# Shaping a Helical Minibinder Against an ArsR Family Regulator

A phenylalanine at the very end of the target's chain marks one edge of this binding site. Beside it lies a largely helical, leucine-rich surface bordered by polar residues. The target is an ArsR family transcriptional regulator from Aureispira, possibly a single domain of it.

Target sequence: MKEEIKIEKKTSLSPDQLEFAASILKAVAHPIRLSILQLLDNEDRLSVNEICQRINSEQSLTSHHLSNMKLKGILGNKREGQRVYYYLKLPALNNLLSCLDTCVNCF

Starting binder: SSEEIEDLRIELASTILEMLATIVKFFARVMRVLKEGKGEGREEVAEKIRELQEEAAEELSKLLSKLVRTKEELEEAEEEAQ

The predicted pose of the binder on its target:
């Protein structure tokens, strides 16, 4: 089982914590990945097929992005029967997505 | 079209995130240079930091140009829809 990454409360971030944060920001800074994240922010979970249909993207490309984001701890997945469902694992992303929506609207 | 507007808004959001990632990465690297530079000369550390600043500034300049261009395209698409 993959362990959930926890960020402890501290007065300042270490270089390792900042590099991790930068890697997460870089990983989500992609139009297709952002589209997936917005869907999952509005839904508890979605199967790969449902995501492909919603973002109008090929399954192989979509699966590549989903797997990468899972590897980085951004998403989790769960197999139920013949389907694999993906969900947001990193809760701070909900706040980030909300802030981005605000920023895009202000520009 | 509304599809075009949504695509441009996602592109804008992606560019904003890319800029933020660049800034956070710059700070992480500067902190590492300062931490690891305790045994080095002051001028050697300063040169490493200057190189990091130039790299980040170059990347941010490219992203800012992209941001401005994407915003202009979004404004044009929104005006055509009205």
């Amino acid at each position: 089982m993959k362990e959930e990454i926890k960020i402890e409360k501290k007065t300042s971030l270490s270089p390792d914590q900042l590099e991790f944060a930068a890697s997460i920001l870089k990983a989500v800074a992609h139009p297709i990945r952002l589209s997936i994240l917005q869907l999952l922010d509005n839904e508890d979970r979605l199967s790969v097929n449902e995501i492909c249909q919603r973002i109008n993207s090929e399954q192989s490309l979509t699966s590549h992005h989903l797997s990468n984001m899972k590897l980085k701890g951004i998403l989790g997945n769960k197999r139920e029967g013949q389907r694999v469902y993906y969900y947001l694992k990193l809760p701070a992303l909900n706040n980030l997505l909300s802030c981005l929506d605000t920023c895009v609207n202000c520009f | 079209s509304s599809e075009e507007i949504e695509d441009l808004r996602i592109e804008l959001a992606s560019t904003i995130l890319e800029m933020l990632a660049t800034i956070v990465k710059f700070f992480a690297r500067v902190m590492r240079v300062l931490k690891e530079g305790k045994g080095e000369g002051r001028e050697e550390v300063a040169e490493k930091i200057r190189e990091l600043q130039e790299e980040a500034a170059e990347e941010l300049s490219k992203l800012l140009s992209k941001l401005v261009r994407t915003k202009e395209e979004l404004e044009e698409a929104e005006e055509e829809a009205q």

The 82-residue binder lays its first helix across the site, while its second reaches the target's Phe107. All structures and outcomes here are model predictions, and experiments might show otherwise. Each round makes substitutions in the parent, the best binder so far.

## The Phe107 edge and the central loop

Round 1 makes Ile16→Val + Lys71→His. Both original residues rest against the target's Phe107, and Ile16 also touches its Leu100. The pair is computed to be unfavorable. No reliable binding arrangement emerges, so weaker packing around Phe107 is only a guess.

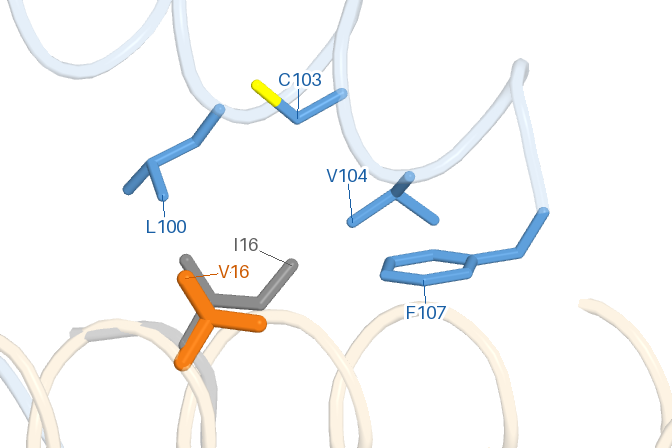
Ile16→Val near the target's Leu100, Val104 and Phe107, with the old side chain gray, the new one orange and target residues blue. These views use one predicted model apiece and draw its polar contacts as dashes; the text counts only contacts that most of the models share.

Round 2 tries Ser14→Ala + Arg32→Phe. Ser14 hydrogen-bonds to the target backbone at Ala29 and His30, while Arg32 forms salt bridges with the target's Asp16 and Glu19. The variant underperforms in silico. Ala14 still meets the target's His30 and Pro31, and Phe32 its Pro15, but neither can make the old polar bonds. Either loss could matter.

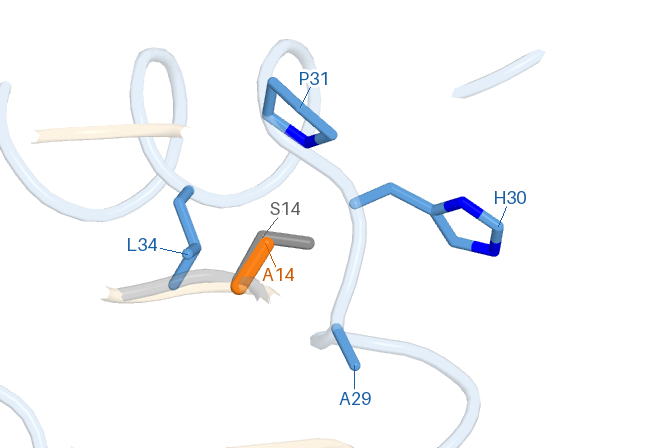
Ser14→Ala beside the target's Ala29, His30 and Pro31.

In round 3, Leu12→Tyr + Lys71→Leu replaces two neighbors of the target's Phe107, with Leu12 also contacting its Val104. The result is computed to be strongly unfavorable. The binder cannot be placed with confidence. Tyrosine may be too bulky here, though its effect is not isolated.

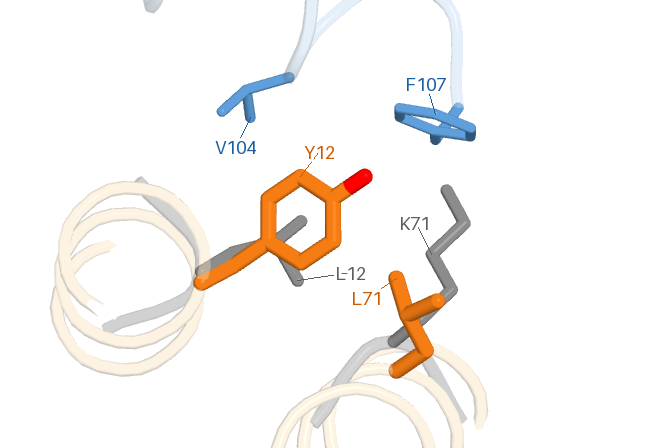
Leu12→Tyr + Lys71→Leu near the target's Val104 and Phe107.

## The polar borders

Round 4 introduces Glu6→Arg + Ala13→Gln. Glu6 has no lasting target contact, and Ala13 only grazes the target's Leu34, Leu100 and Val104. This design outperforms the parent in silico and replaces it. Gln13 hydrogen-bonds to the target's Gln38 and lies against its Leu100 and Val104, plausibly filling space that alanine leaves open. Arg6 finds no stable partner, but the binder's Arg9 gains a salt bridge to the target's Asp101.

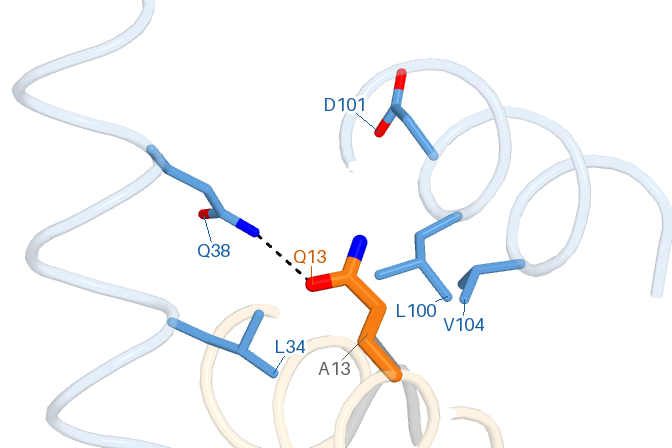
Ala13→Gln among the target's Leu34, Gln38, Leu100 and Val104.

Round 5 combines Arg32→Asn + Leu67→Tyr. In this parent, Arg32 pairs with the target's Asp16, and Leu67 leans on its Phe107. The variant underperforms badly in silico. Short, neutral Asn32 merely brushes the target's Pro15 and Glu19, and Tyr67 holds no contact, so both sites probably contribute less.

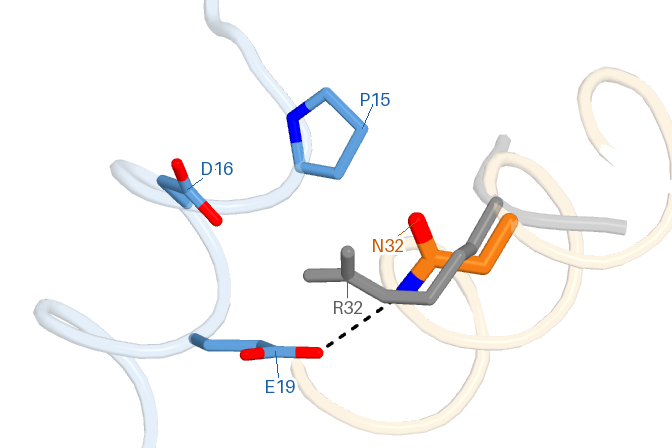
Arg32→Asn near the target's Pro15, Asp16 and Glu19.

Round 6 makes Ser14→Ala + Lys25→Gln + Phe27→Lys. Ser14 binds the target's loop backbone, while Lys25 and Phe27 scarcely reach its Ala22 and Leu18, respectively. The combination is computed to be favorable and becomes the parent. Ala14 nestles against the target's Ala29, His30 and Pro31, Gln25 hydrogen-bonds to its Lys26, and Lys27 lies along its Leu18. The binder's Lys71 also gains a hydrogen bond to the target's Val104 backbone. Credit cannot be divided, but serine's bonds appear dispensable, which shifts suspicion in round 2 toward Arg32→Phe.

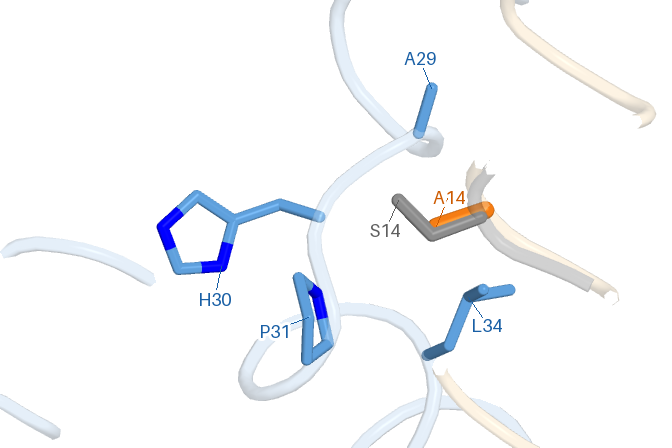
Ser14→Ala against the target's Ala29, His30 and Pro31.

## The hydrophobic face of the first helix

Round 7 pairs Leu12→Tyr + Ala21→Lys. Leu12 touches the target's Val104, and Ala21 sits against its Leu25 and Lys26. In silico, the variant falls far below the parent. No dependable complex is predicted. Lys21 might crowd the target helix and repel its Lys26, but Tyr12 was also present in round 3 and remains a suspect.

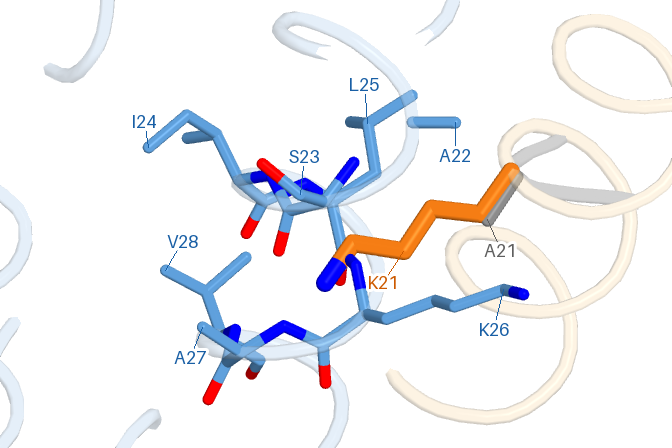
Ala21→Lys near the target's Leu25 and Lys26, with the variant overlaid on the parent's pose.

Round 8 tests Ala21→Met + Ala28→Lys. Ala21 faces the target's Leu25 and Lys26, and Ala28 its Pro15 and Leu18. These substitutions are computed to be highly unfavorable. The binder's placement is again uncertain. Long side chains may prevent the close approach that the alanines allow.

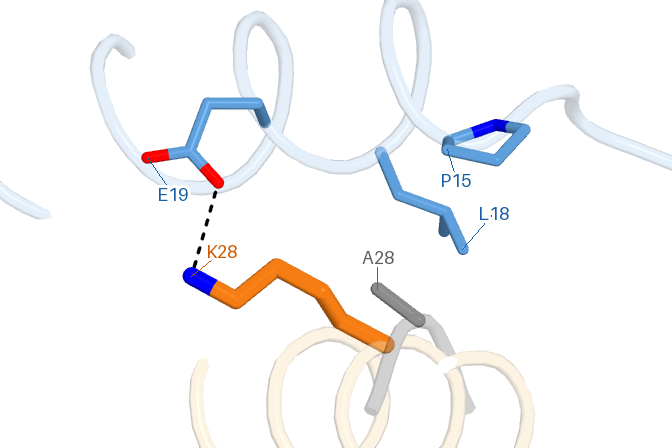
Ala28→Lys near the target's Pro15, Leu18 and Glu19.

Round 9 applies Ile10→Ala + Leu17→Phe + Lys27→Ser. Ile10 contacts the target's Pro31 and Lys27 its Leu18, while Leu17 sits among its Val28, Ala29, Leu34, Leu96 and Leu100. The design underperforms by a wide margin in silico. Phe17 keeps those neighbors and adds the target's Leu25, Ala10 retains its contact, and Ser27 nearly loses its own. The binder's Arg9, Leu12 and Gln13 lose contacts with the target's Asp101, Val104 and Leu100, suggesting that the ring may lever this end of the helix away.

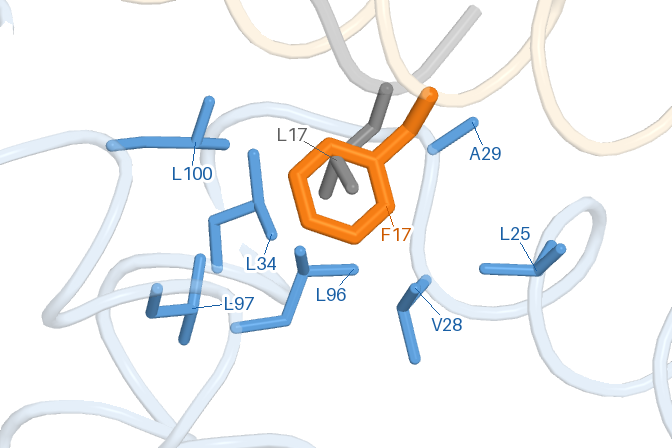
Leu17→Phe amid the target's Leu25, Val28, Ala29, Leu34, Leu96 and Leu100.

In round 10, the substitutions are Val24→Phe + Arg32→Ser. Val24 covers the target's Leu18, Ala22 and Leu25, and Arg32 pairs with its Asp16. The change is computed to be unfavorable. Phe24 additionally reaches the target's Ala21, but the binder's Leu20 slips off the target's Leu25, and Ser32 cannot form the salt bridge. Crowding, lost charge pairing or both may be responsible.

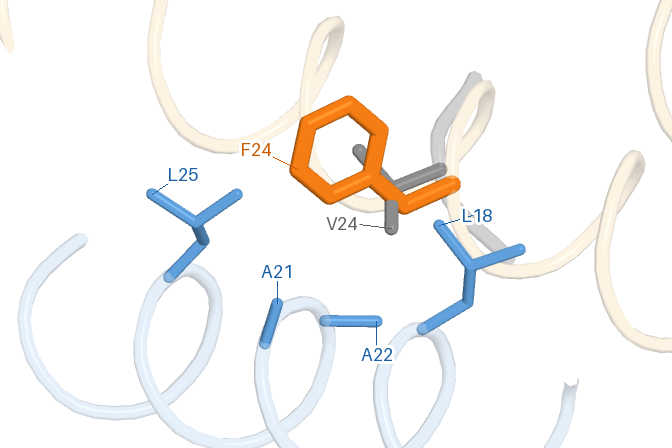
Val24→Phe over the target's Leu18, Ala21, Ala22 and Leu25.

Round 11 brings Ile10→Leu + Leu64→Arg. Ile10 touches only the target's Pro31, and Leu64 has no consistent contact. The variant outperforms in silico and is carried forward. Leu10 spans the target's Pro31, Leu34 and Ser35, perhaps because leucine branches farther from the backbone. Arg64 stays out of the interface, although an indirect benefit is possible. The binder's Gln25 gains a hydrogen bond to the target's Glu19, while Lys71 loses its backbone bond.

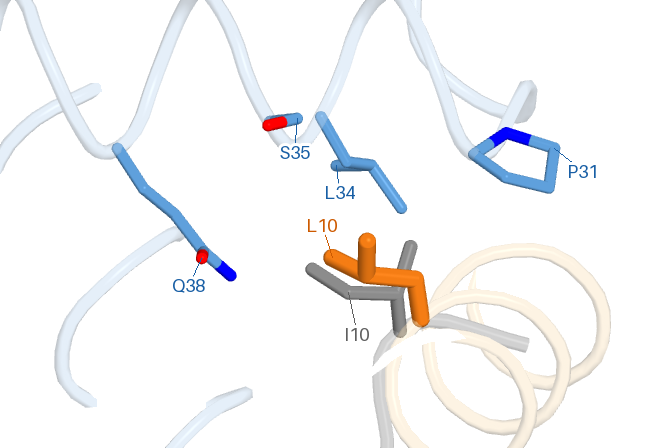
Ile10→Leu beside the target's Pro31, Leu34 and Ser35.

Round 12 makes Arg6→Val + Leu17→Ile + Ala28→Val. Arg6 skims the target's Ser35, Leu17 fills the central hydrophobic patch, and Ala28 meets the target's Pro15 and Leu18. Together they are computed to be unfavorable. Val6 makes no lasting contact, Ile17 trades the target's Leu96 for Leu25, and Val28 trades its Pro15 for Glu19. Branching near the backbone may suit these close-packed sites poorly.

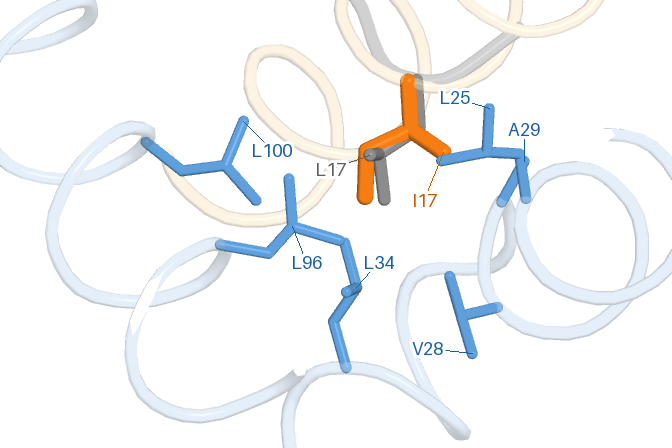
Leu17→Ile among the target's Leu25, Val28, Leu34, Leu96 and Leu100.

Round 13 tries Leu20→Ile + Ala28→Met. Leu20 rests on the target's Leu25, and Ala28 on its Pro15 and Leu18. The pair underperforms severely in silico. Both positions keep their partners, and the loss of Gln25's bond to the target's Glu19 hardly explains so large a drop. Still, every variant enlarging Ala28 has fared worse, consistent with limited room.

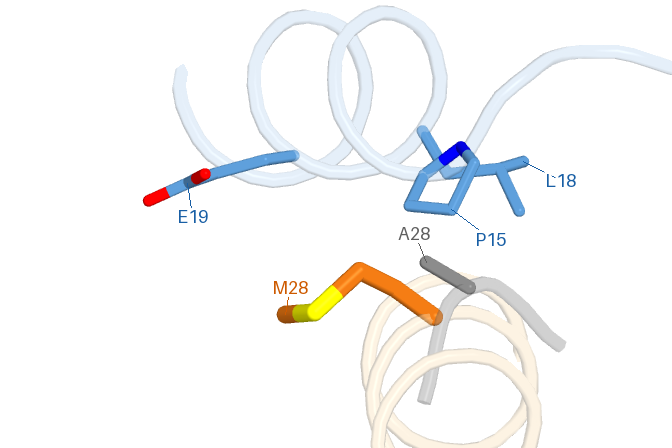
Ala28→Met against the target's Pro15, Leu18 and Glu19.

## The periphery and the second helix

Round 14 introduces Met19→Tyr + Glu76→Arg at positions without persistent target contacts. The effect is computed to be about neutral, and the parent stays. Neither new side chain engages the target, which probably explains the tolerance.

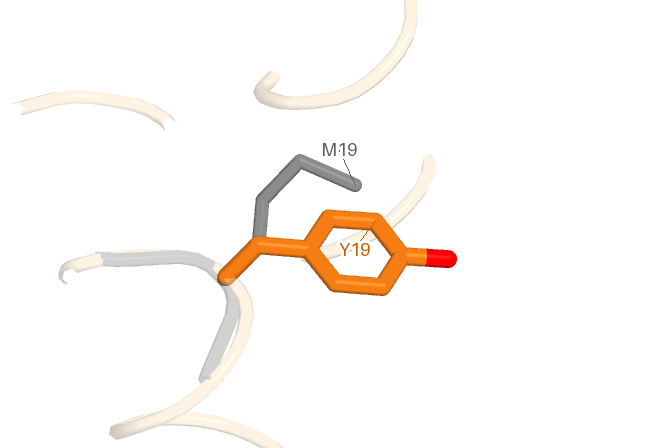
Met19→Tyr, with no target residue near enough to draw.

Round 15 combines Leu20→Met + Met31→Lys + Glu73→Lys. Leu20 touches the target's Leu25, Met31 its Pro15, and Glu73 nothing consistently. The variant roughly matches the parent in silico and is not adopted. Met20 and Lys31 preserve that packing, and Lys31 adds hydrogen bonds to the target's Ser12 and Leu13 backbone. Lys73 remains uninvolved. Packing lost at the binder's Lys27 and Ala28 may offset the gains.

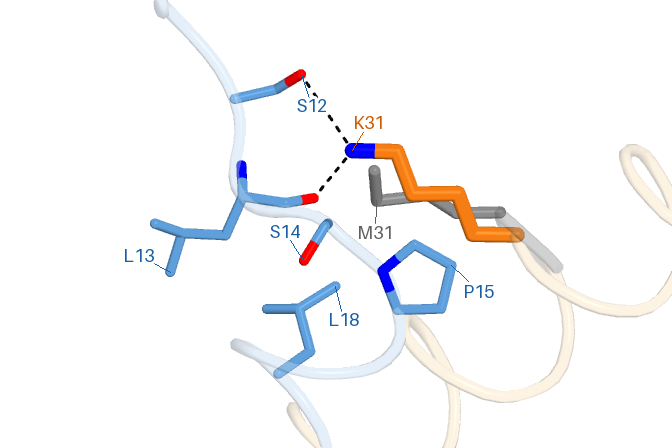
Met31→Lys near the target's Ser12, Leu13 and Pro15.

Round 16 makes Met31→Lys + Leu67→Phe. Met31 lies on the target's Pro15, while Leu67 no longer has a steady contact. The computed outcome is essentially unchanged, so the parent is retained. Lys31 makes the same hydrogen bonds and Phe67 reaches the target's Phe107, but the binder's Leu10, Gln25 and Ala28 each lose a contact. Exposed hydrogen bonds may add little because water competes for them.

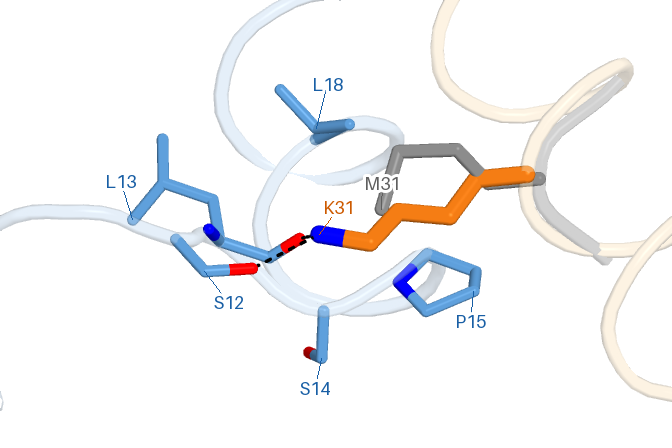
Met31→Lys alongside the target's Ser12, Leu13, Pro15 and Leu18.

## The complete interface

The best design comes from round 11 and carries Glu6→Arg + Ile10→Leu + Ala13→Gln + Ser14→Ala + Lys25→Gln + Phe27→Lys + Leu64→Arg. It far outperforms the starting binder in silico, with a confidently predicted interface.

Final binder: SSEEIRDLRLELQATILEMLATIVQFKARVMRVLKEGKGEGREEVAEKIRELQEEAAEELSKLRSKLVRTKEELEEAEEEAQ

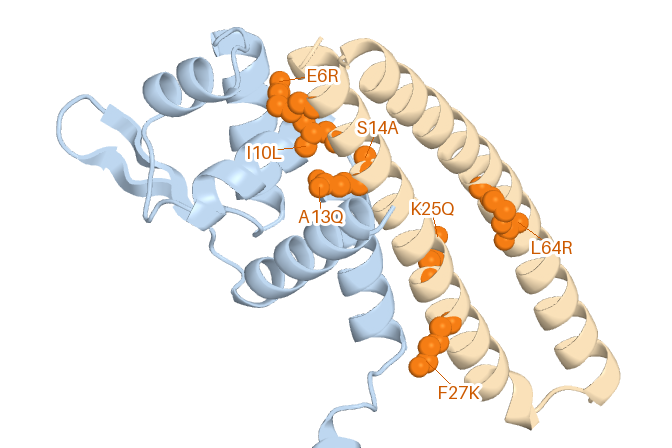
The final complex, with the target pale blue, the binder pale orange and side chains that differ from the start as orange spheres.

Because substitutions always came in groups, preferences at individual positions remain inferences. The predictions favor a mostly aliphatic stripe along the binder's first helix. Leu17 occupies the central hydrophobic patch, Leu10 covers the target's Pro31 and Leu34, and Leu12 and Ile16 meet the surface running from its Leu100 to Phe107. Leu20 and Val24 extend the stripe, with small alanines at binder positions 14, 21 and 28.

At the borders, the predictions favor polar side chains with enough reach: Gln13 for the target's Gln38, Gln25 for its Glu19 and Lys26, and Arg32 for its acidic Asp16 and Glu19. The binder's Lys27 and Lys71 offer their hydrocarbon stems to the target's Leu18 and Phe107, and position 31 accepts methionine or lysine.

The predictions argue against aromatic rings at binder positions 12, 17 and 24, anything larger than alanine at 21 and 28, and giving up the positive charge at 32.